Point mutations in a minibinder against dynein light chain

The target is dynein light chain from leotiomyceta.

Target sequence: MADKGSAEAPREAKLEAQIKSADMTDDMQQEVIEVAQEAMGRFTIEKDIAQQIKKTFDERKGPTWHCIVGRNFGSFVTHETKHFIYFYLGHCAILLFKTQ

Starting binder sequence: SYLKAMTPENRKMFLKEMRRLKRGARFLLRFFKAHNARAAKEGKKKGIPPITRKDQREFLEALIDEWEDPLDELAGGNLDFKKLKRELVKEFLN

Here is the predicted structure of the unmutated complex.
Amino acid sequence: MADKGSAEAPREAKLEAQIKSADMTDDMQQEVIEVAQEAMGRFTIEKDIAQQIKKTFDERKGPTWHCIVGRNFGSFVTHETKHFIYFYLGHCAILLFKTQ
Amino acid sequence: SYLKAMTPENRKMFLKEMRRLKRGARFLLRFFKAHNARAAKEGKKKGIPPITRKDQREFLEALIDEWEDPLDELAGGNLDFKKLKRELVKEFLN
């Protein structure tokens, strides 16, 4: 059974992602968004959300990932070239990037 | 002081984690510089504001904060993290 109906019942519990800048494959961007959505469902404190996202990516992709979660980083515009994404999930700004 | 209180194994790992943290901090600084150079060149035309010194500090502190628990664990709960964070911010923003 490969088909999944796009006519699913409205289950808009998930926060809408707004990608502002990314240098990642589409698959990895989707993985980041899903991990972030899950972390935000578990934690309300920005530090805890960031730690969960970083820990997940360190485990899945290897160290060293850095994650910053905050409200309204507003003026932040970026063009980075490796393993970098900046996006909003609801009103929460999320920056995730990898260094060596 | 806290380096001397650790076992050799924990001290080695602490320094490794500190190097990883500092790599992330250096990345952020290069990013701020590049963004602000673009904002200065094109900003009024494209509405790209600079990243202020206040913003830079907030981003850097947020990054450093992620390392509090792992570093404190390696230091056996003896880490004065507030002092360490102030020193790191000074190192990278001054």

All structures and binding effects described here come from computation rather than measurement.

D55->Y is predicted to render the binder less potent at binding the target. Binder D55 lies in helix 2 and makes no lasting contact with the target, and with tyrosine in its place the complex cannot be modelled reliably. The contacts do not explain the loss. The starting design remains the parent, the best design so far and the one on which the next mutation is made.

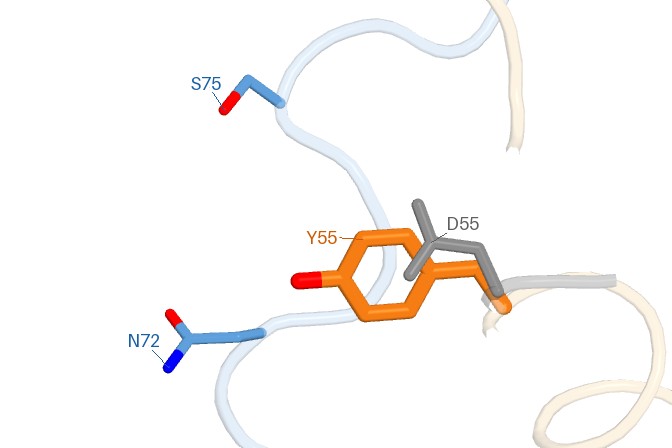
Binder mutation D55->Y near target N72 and S75, with the old side chain in gray, the new one in orange and target residues in blue. Dashes in these pictures mark polar contacts in a single prediction; some don't hold up in repeat predictions, and the text doesn't count them.

The binder with W67->H is predicted to underperform the parent by a wide margin. In the parent, W67 of helix 2 rests against target K54 and T64, whereas the variant has no dependable placement on the target. The smaller, more polar histidine ring probably cannot replace the broad surface that tryptophan offers to the nonpolar parts of lysine and threonine. W67 is kept.

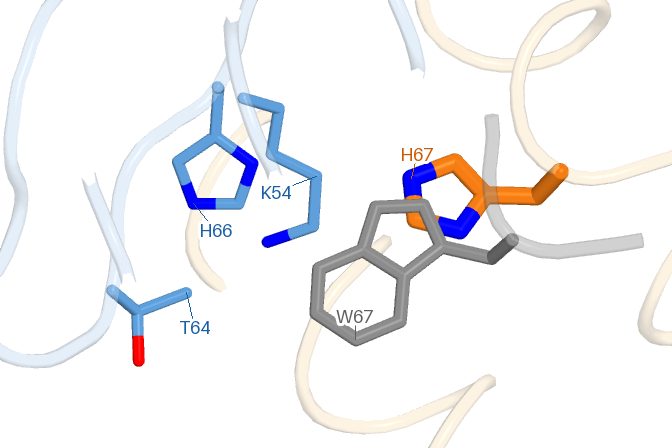
Binder mutation W67->H with target K54, T64 and H66.

If F27->L is introduced into the binder, binding is expected to weaken sharply. Binder F27, in helix 1, lies against target E80, F84, F97 and T99, and the leucine variant yields no well-defined complex. Since both side chains are hydrophobic, the particular shape of leucine may suit this site poorly, although there are no new contacts to confirm this. The mutation is not kept.

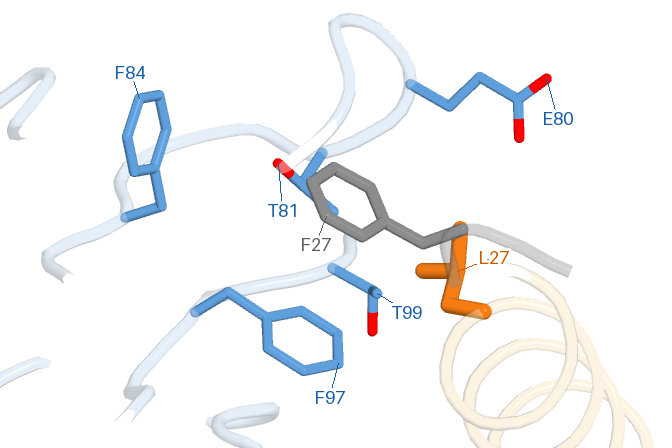
Binder mutation F27->L with target E80, T81, F84, F97 and T99.

The L28->Y variant is computed to bind the target far more weakly. L28 of binder helix 1 meets the hydrophobic side chains of target I68 and F97, and with tyrosine there the position of the binder becomes uncertain. A longer, rigid ring could crowd this patch or bury a hydroxyl group without a hydrogen-bond partner. The parent retains L28.

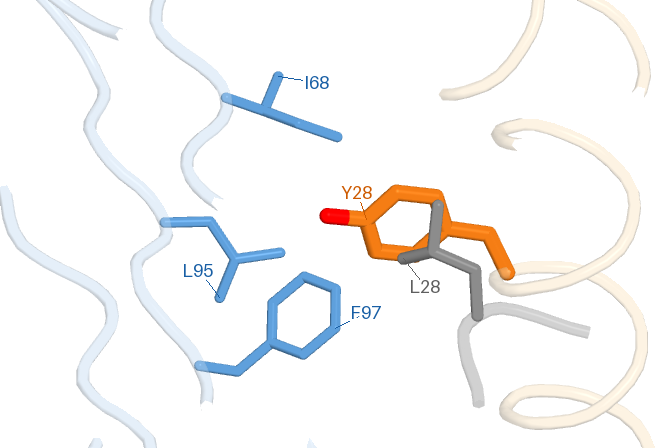
Binder mutation L28->Y with target I68, L95 and F97.

Carrying G24->K, the design is predicted to be a much weaker binder than the parent. Binder G24, in helix 1, only grazes target H66, F97 and T99, and no reliable bound arrangement emerges for the lysine variant. Light contact at a glycine need not imply spare room: the helix may pass so close to the target strands that a side chain cannot fit. G24 stays.

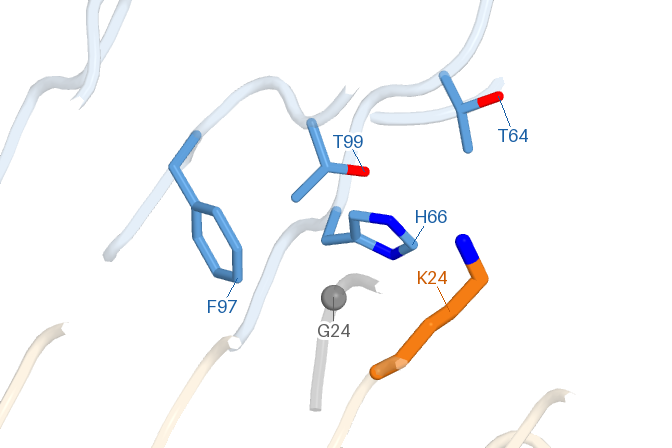
Binder mutation G24->K with target T64, H66, F97 and T99.

With L63->F, the binder ranks far below the parent in predicted binding. L63 of binder helix 2 sits against target H66, I68 and F97, sharing the last two with binder L28. The variant cannot be placed on the target with confidence, which suggests that this shared space does not readily admit an aromatic ring. The parent is unchanged.

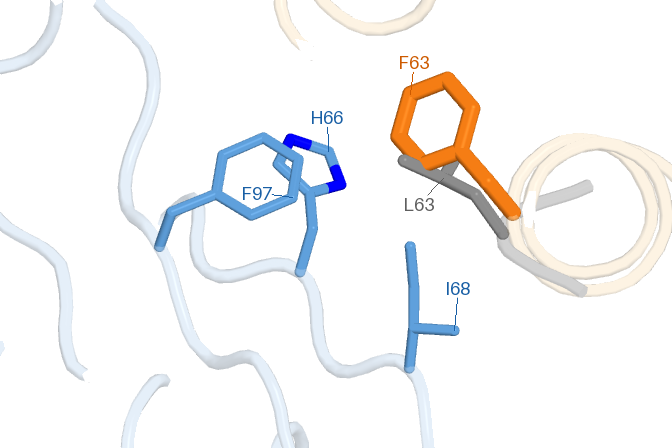
Binder mutation L63->F with target H66, I68 and F97.

H35->A leaves the binder's predicted potency about where it was. H35 of binder helix 1 forms a hydrogen bond to the backbone of target V77, whereas alanine merely brushes target F76. Nearby, binder F31 and F59 both lose contact with target F76, while F31 gains target L95 and F59 gains target I68. Either the hydrogen bond contributes little or the repacking offsets its loss. The mutation is not carried forward.

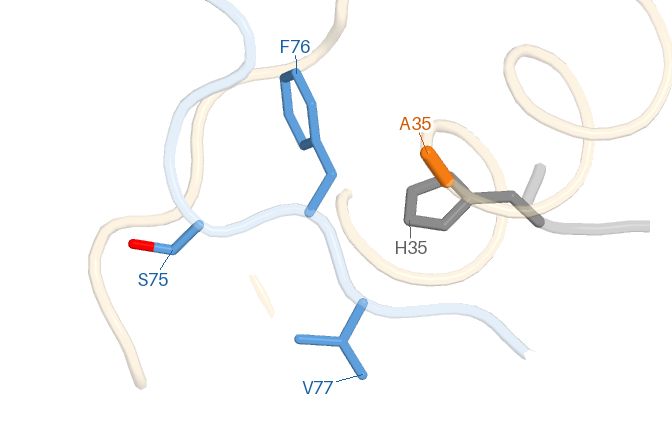
Binder mutation H35->A with target S75, F76 and V77.

The binder with G24->T falls far short of the parent in computed binding. The glancing approach of glycine to target H66, F97 and T99 gives way to an ill-defined complex. Threonine is neutral and much shorter than lysine, so their shared outcome points to a lack of space more than to charge. Glycine is again retained.

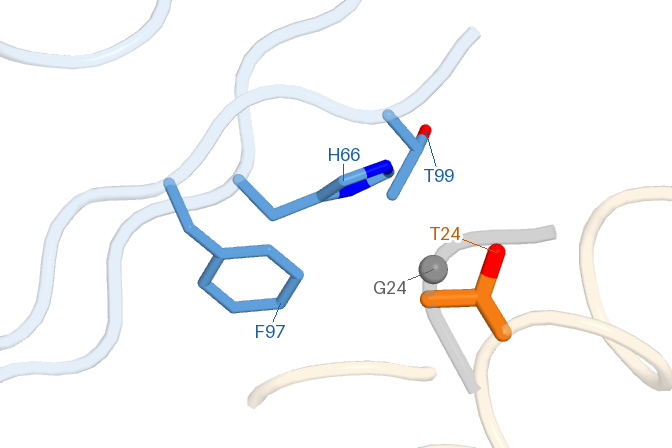
Binder mutation G24->T with target H66, F97 and T99.

If L63->Y is introduced, binding to the target is predicted to weaken greatly. The leucine contacts with target H66, I68 and F97 have no trustworthy counterpart in the variant, whose placement is unresolved. Tyrosine behaves as phenylalanine does here, so the likely difficulty is the ring they have in common. L63 remains in the parent.

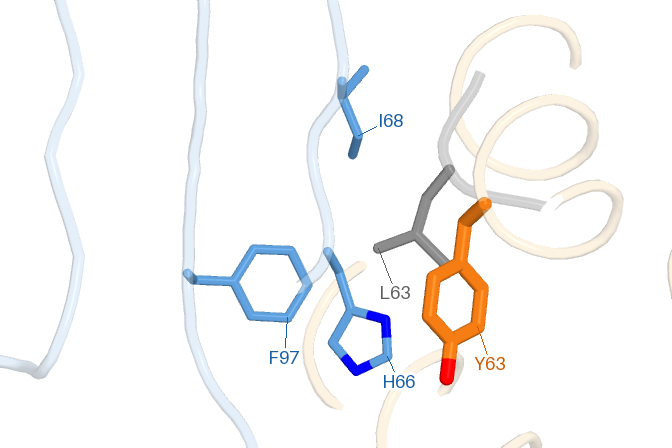
Binder mutation L63->Y with target H66, I68 and F97.

All told, the F27->V variant is predicted to bind the target more strongly. Valine keeps the contacts with target F97 and T99 but gives up those with E80 and F84. Elsewhere, binder F31 now reaches target F97, and binder F59 reaches target I68. A short side chain branched at its beta carbon may let these neighbors settle more closely onto the target. Leucine, which branches one carbon farther out, may neither fill the space as phenylalanine does nor allow this repacking. The F27->V variant becomes the parent.

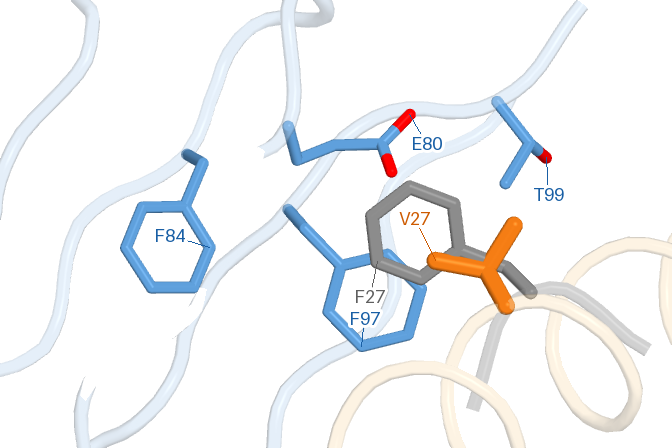
Binder mutation F27->V with target E80, F84, F97 and T99.

Carrying R30->K, the design is expected to bind much as the parent does. R30 of binder helix 1 makes only marginal contact with target E80, and lysine makes no persistent contact at all. The exchange preserves the positive charge at a position that appears to add little to the interface. The parent keeps R30.

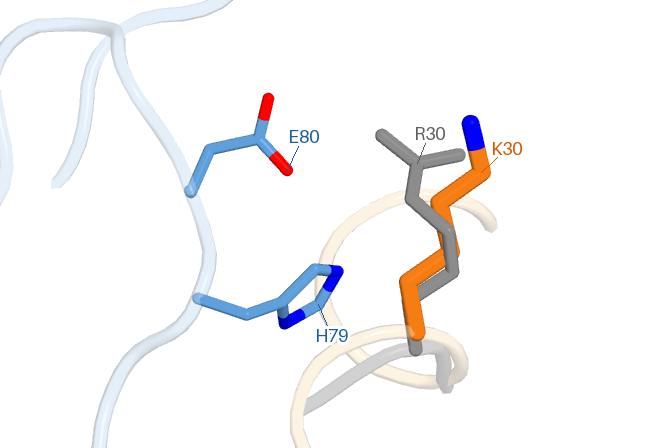
Binder mutation R30->K with target H79 and E80.

With R23->H, the binder is predicted to rank far below the parent. R23 of binder helix 1 lies along target Q100 and donates a hydrogen bond to its backbone, whereas the histidine variant has no convincing bound position. Histidine is shorter and mostly uncharged, so it probably cannot reach and hold the last residue of the target chain as arginine does. R23 is retained.

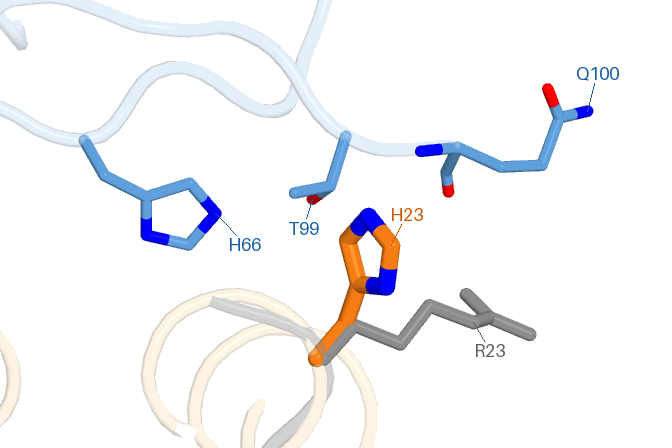
Binder mutation R23->H, with the variant overlaid on the parent's pose, beside target H66, T99 and Q100.

F59->M renders the binder more potent in the predictions. In the parent, F59 of helix 2 contacts target I68 and F73. Methionine preserves both contacts and adds target F76. Its flexible, unbranched side chain may follow this hydrophobic surface better than a rigid ring, and its sulfur is a good partner for aromatic residues. The new parent carries F27->V and F59->M.

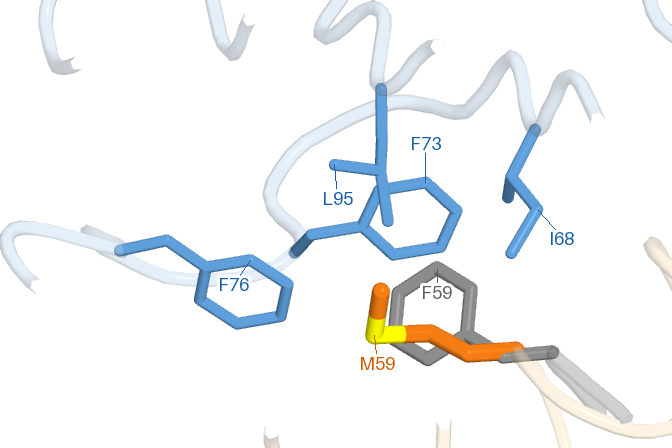
Binder mutation F59->M with target I68, F73, F76 and L95.

The binder with E66->K is computed to underperform the parent severely. E66 of binder helix 2 rests on A50 and K54 in a target helix, and lysine touches both of these as well as target Q51. However, contacts are lost between binder R23 and target T99, binder L63 and target F97, and binder D65 and target K47. A positive charge near target K47 and K54 is plausibly repelled, shifting the binder enough to loosen distant parts of the interface. The mutation is dropped.

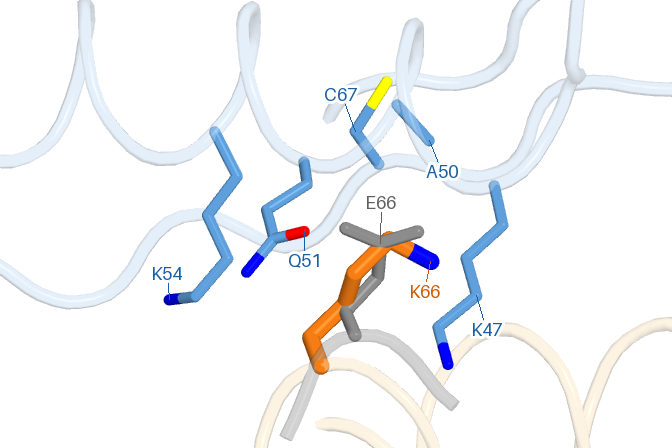
Binder mutation E66->K with target K47, A50, Q51, K54 and C67.

If G24->A is introduced into the binder, modelled binding becomes much weaker. Where glycine skims target H66, F97 and T99, adding only a methyl group leaves the complex without a reliable arrangement. Alanine normally stabilizes a helix relative to glycine, so crowding against the target is a likelier cause than damage to the binder's fold. The parent keeps G24.

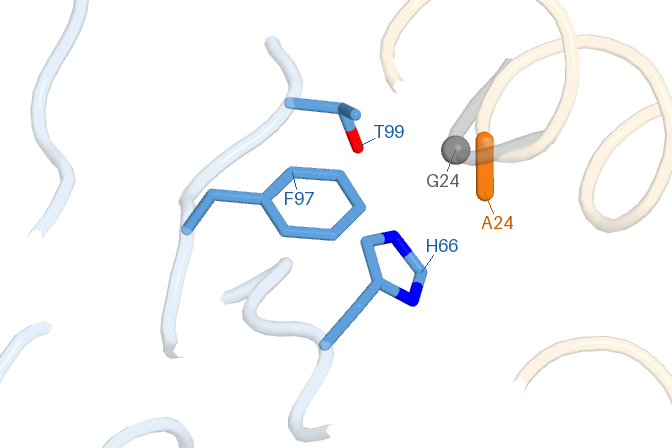
Binder mutation G24->A with target H66, F97 and T99.

The L63->F variant, made this time on the parent carrying V27 and M59, is again predicted to bind far more weakly. Here the complex can be modelled, and phenylalanine keeps the leucine contacts with target H66 and I68 but loses F97. Binder M59, D65 and W67 also part from target I68, K47 and T64, respectively, while binder R38 gains a contact with target V77. This pattern is consistent with a bulky ring pushing helix 2 out of position. L63 is kept.

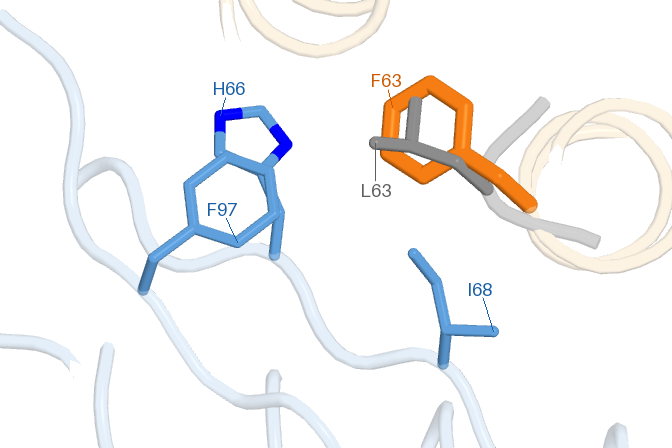
Binder mutation L63->F with target H66, I68 and F97.

Carrying E66->V, the design is predicted to be a stronger binder than the parent. Valine retains the contacts with target A50 and K54 and adds Q51, although binder L63 loses its contact with target H66. Lysine at this position touches the same target residues with the opposite outcome, so the difference probably lies in side-chain chemistry. A compact nonpolar group can cover the methyl of target A50 and the aliphatic stems of Q51 and K54 without bringing a charge. E66->V joins F27->V and F59->M in the parent.

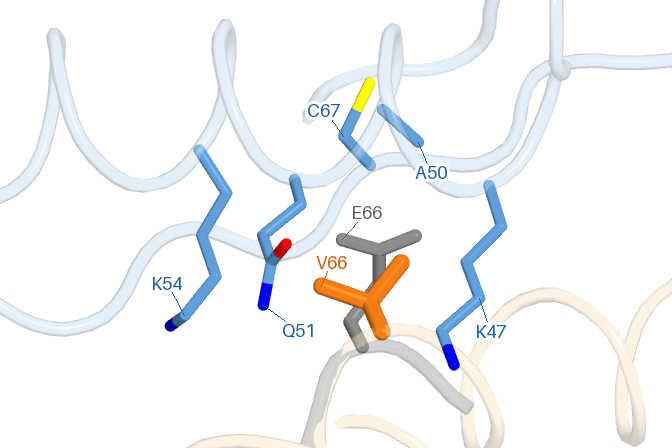
Binder mutation E66->V with target K47, A50, Q51, K54 and C67.

With G24->V, the binder ranks far below the parent in computed binding. Valine presses on target H66 and F97, which glycine only skirts, and new contacts form between binder F31 and target H79, binder P49 and target S75, and binder D55 and target F73. At the same time, binder R20 loses its packing against target P63 and T64 and its hydrogen bond to T64. The added bulk appears to tilt the binder, lifting one end of helix 1, and the new contacts evidently do not compensate. The mutation is not kept.

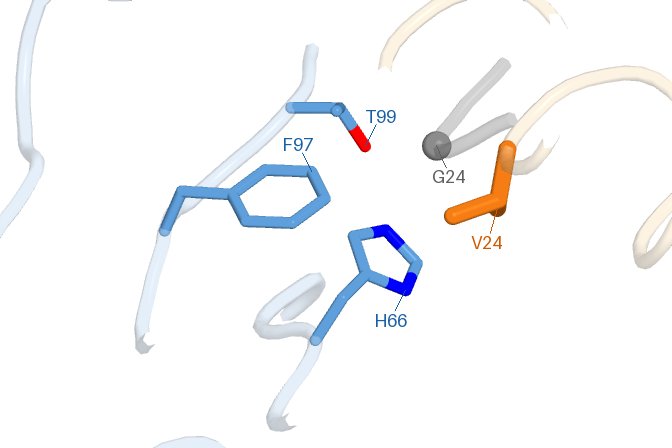
Binder mutation G24->V with target H66, F97 and T99.

R38->A is predicted to render the binder neither clearly more nor clearly less potent. R38 of binder helix 1 has only a slight contact with target V77. Alanine has no consistent target contact, and binder H35 now rests against V77. The arginine seems to be dispensable at this edge of the interface, and the parent stays as it is.

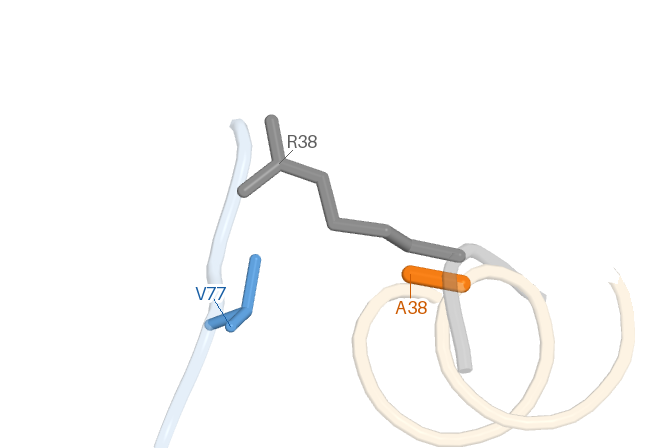
Binder mutation R38->A with target V77.

The best design of the series carries F27->V, F59->M and E66->V. It ranks far above the starting design in predicted binding, and its interface is modelled with confidence.

Final binder sequence: SYLKAMTPENRKMFLKEMRRLKRGARVLLRFFKAHNARAAKEGKKKGIPPITRKDQREMLEALIDVWEDPLDELAGGNLDFKKLKRELVKEFLN

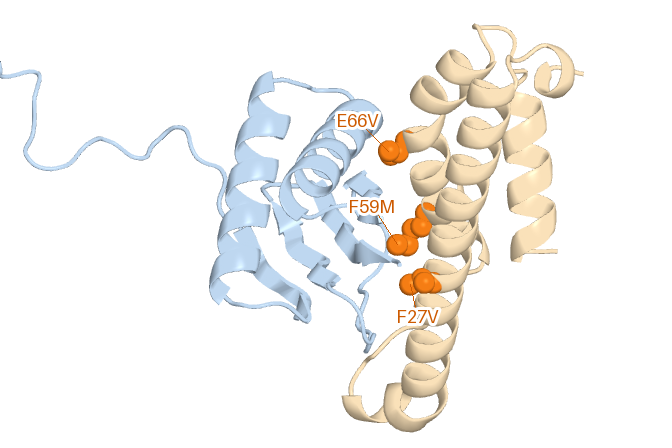
The whole final complex, with the target in pale blue, the binder in pale orange and the side chains that differ from the start (V27, M59 and V66) as orange spheres.

The predictions favor a binder that lays closely fitted hydrophobic side chains from two helices over the target's strands and the adjoining loop. Binder V27, L28, M59 and L63 together cover target I68, F73, F97 and T99. Binder F31 spans target F76, T78, E80, F84, L95 and F97, while binder F32, H35 and I51 gather around target F76. The roles of F31, F32 and I51 rest on contacts alone, since none is mutated. In this core, shape appears to matter more than bulk. Binder position 27 does best with valine and worst with leucine, position 59 prefers methionine to phenylalanine, and positions 28 and 63 prefer leucine to the aromatic residues tried. Position 24 favors glycine over every replacement tested, even alanine.

Around the core, the predictions favor arginine at binder position 23, reaching the backbone of target Q100, and tryptophan at position 67, against target K54 and T64. Binder position 66 does best with a small nonpolar residue facing target A50, Q51 and K54. The hydrogen bond from binder R20 to target T64 and the salt bridge from binder E68 to target K47 appear in both the starting and final designs, though neither is tested directly. Binder positions 30, 35 and 38 tolerate the substitutions tried. The binder changes to avoid, by these predictions, are a side chain at 24, leucine at 27, tyrosine at 28 or 55, an aromatic ring at 63, histidine at 23 or 67, and a positive charge at 66 beside the target's lysines.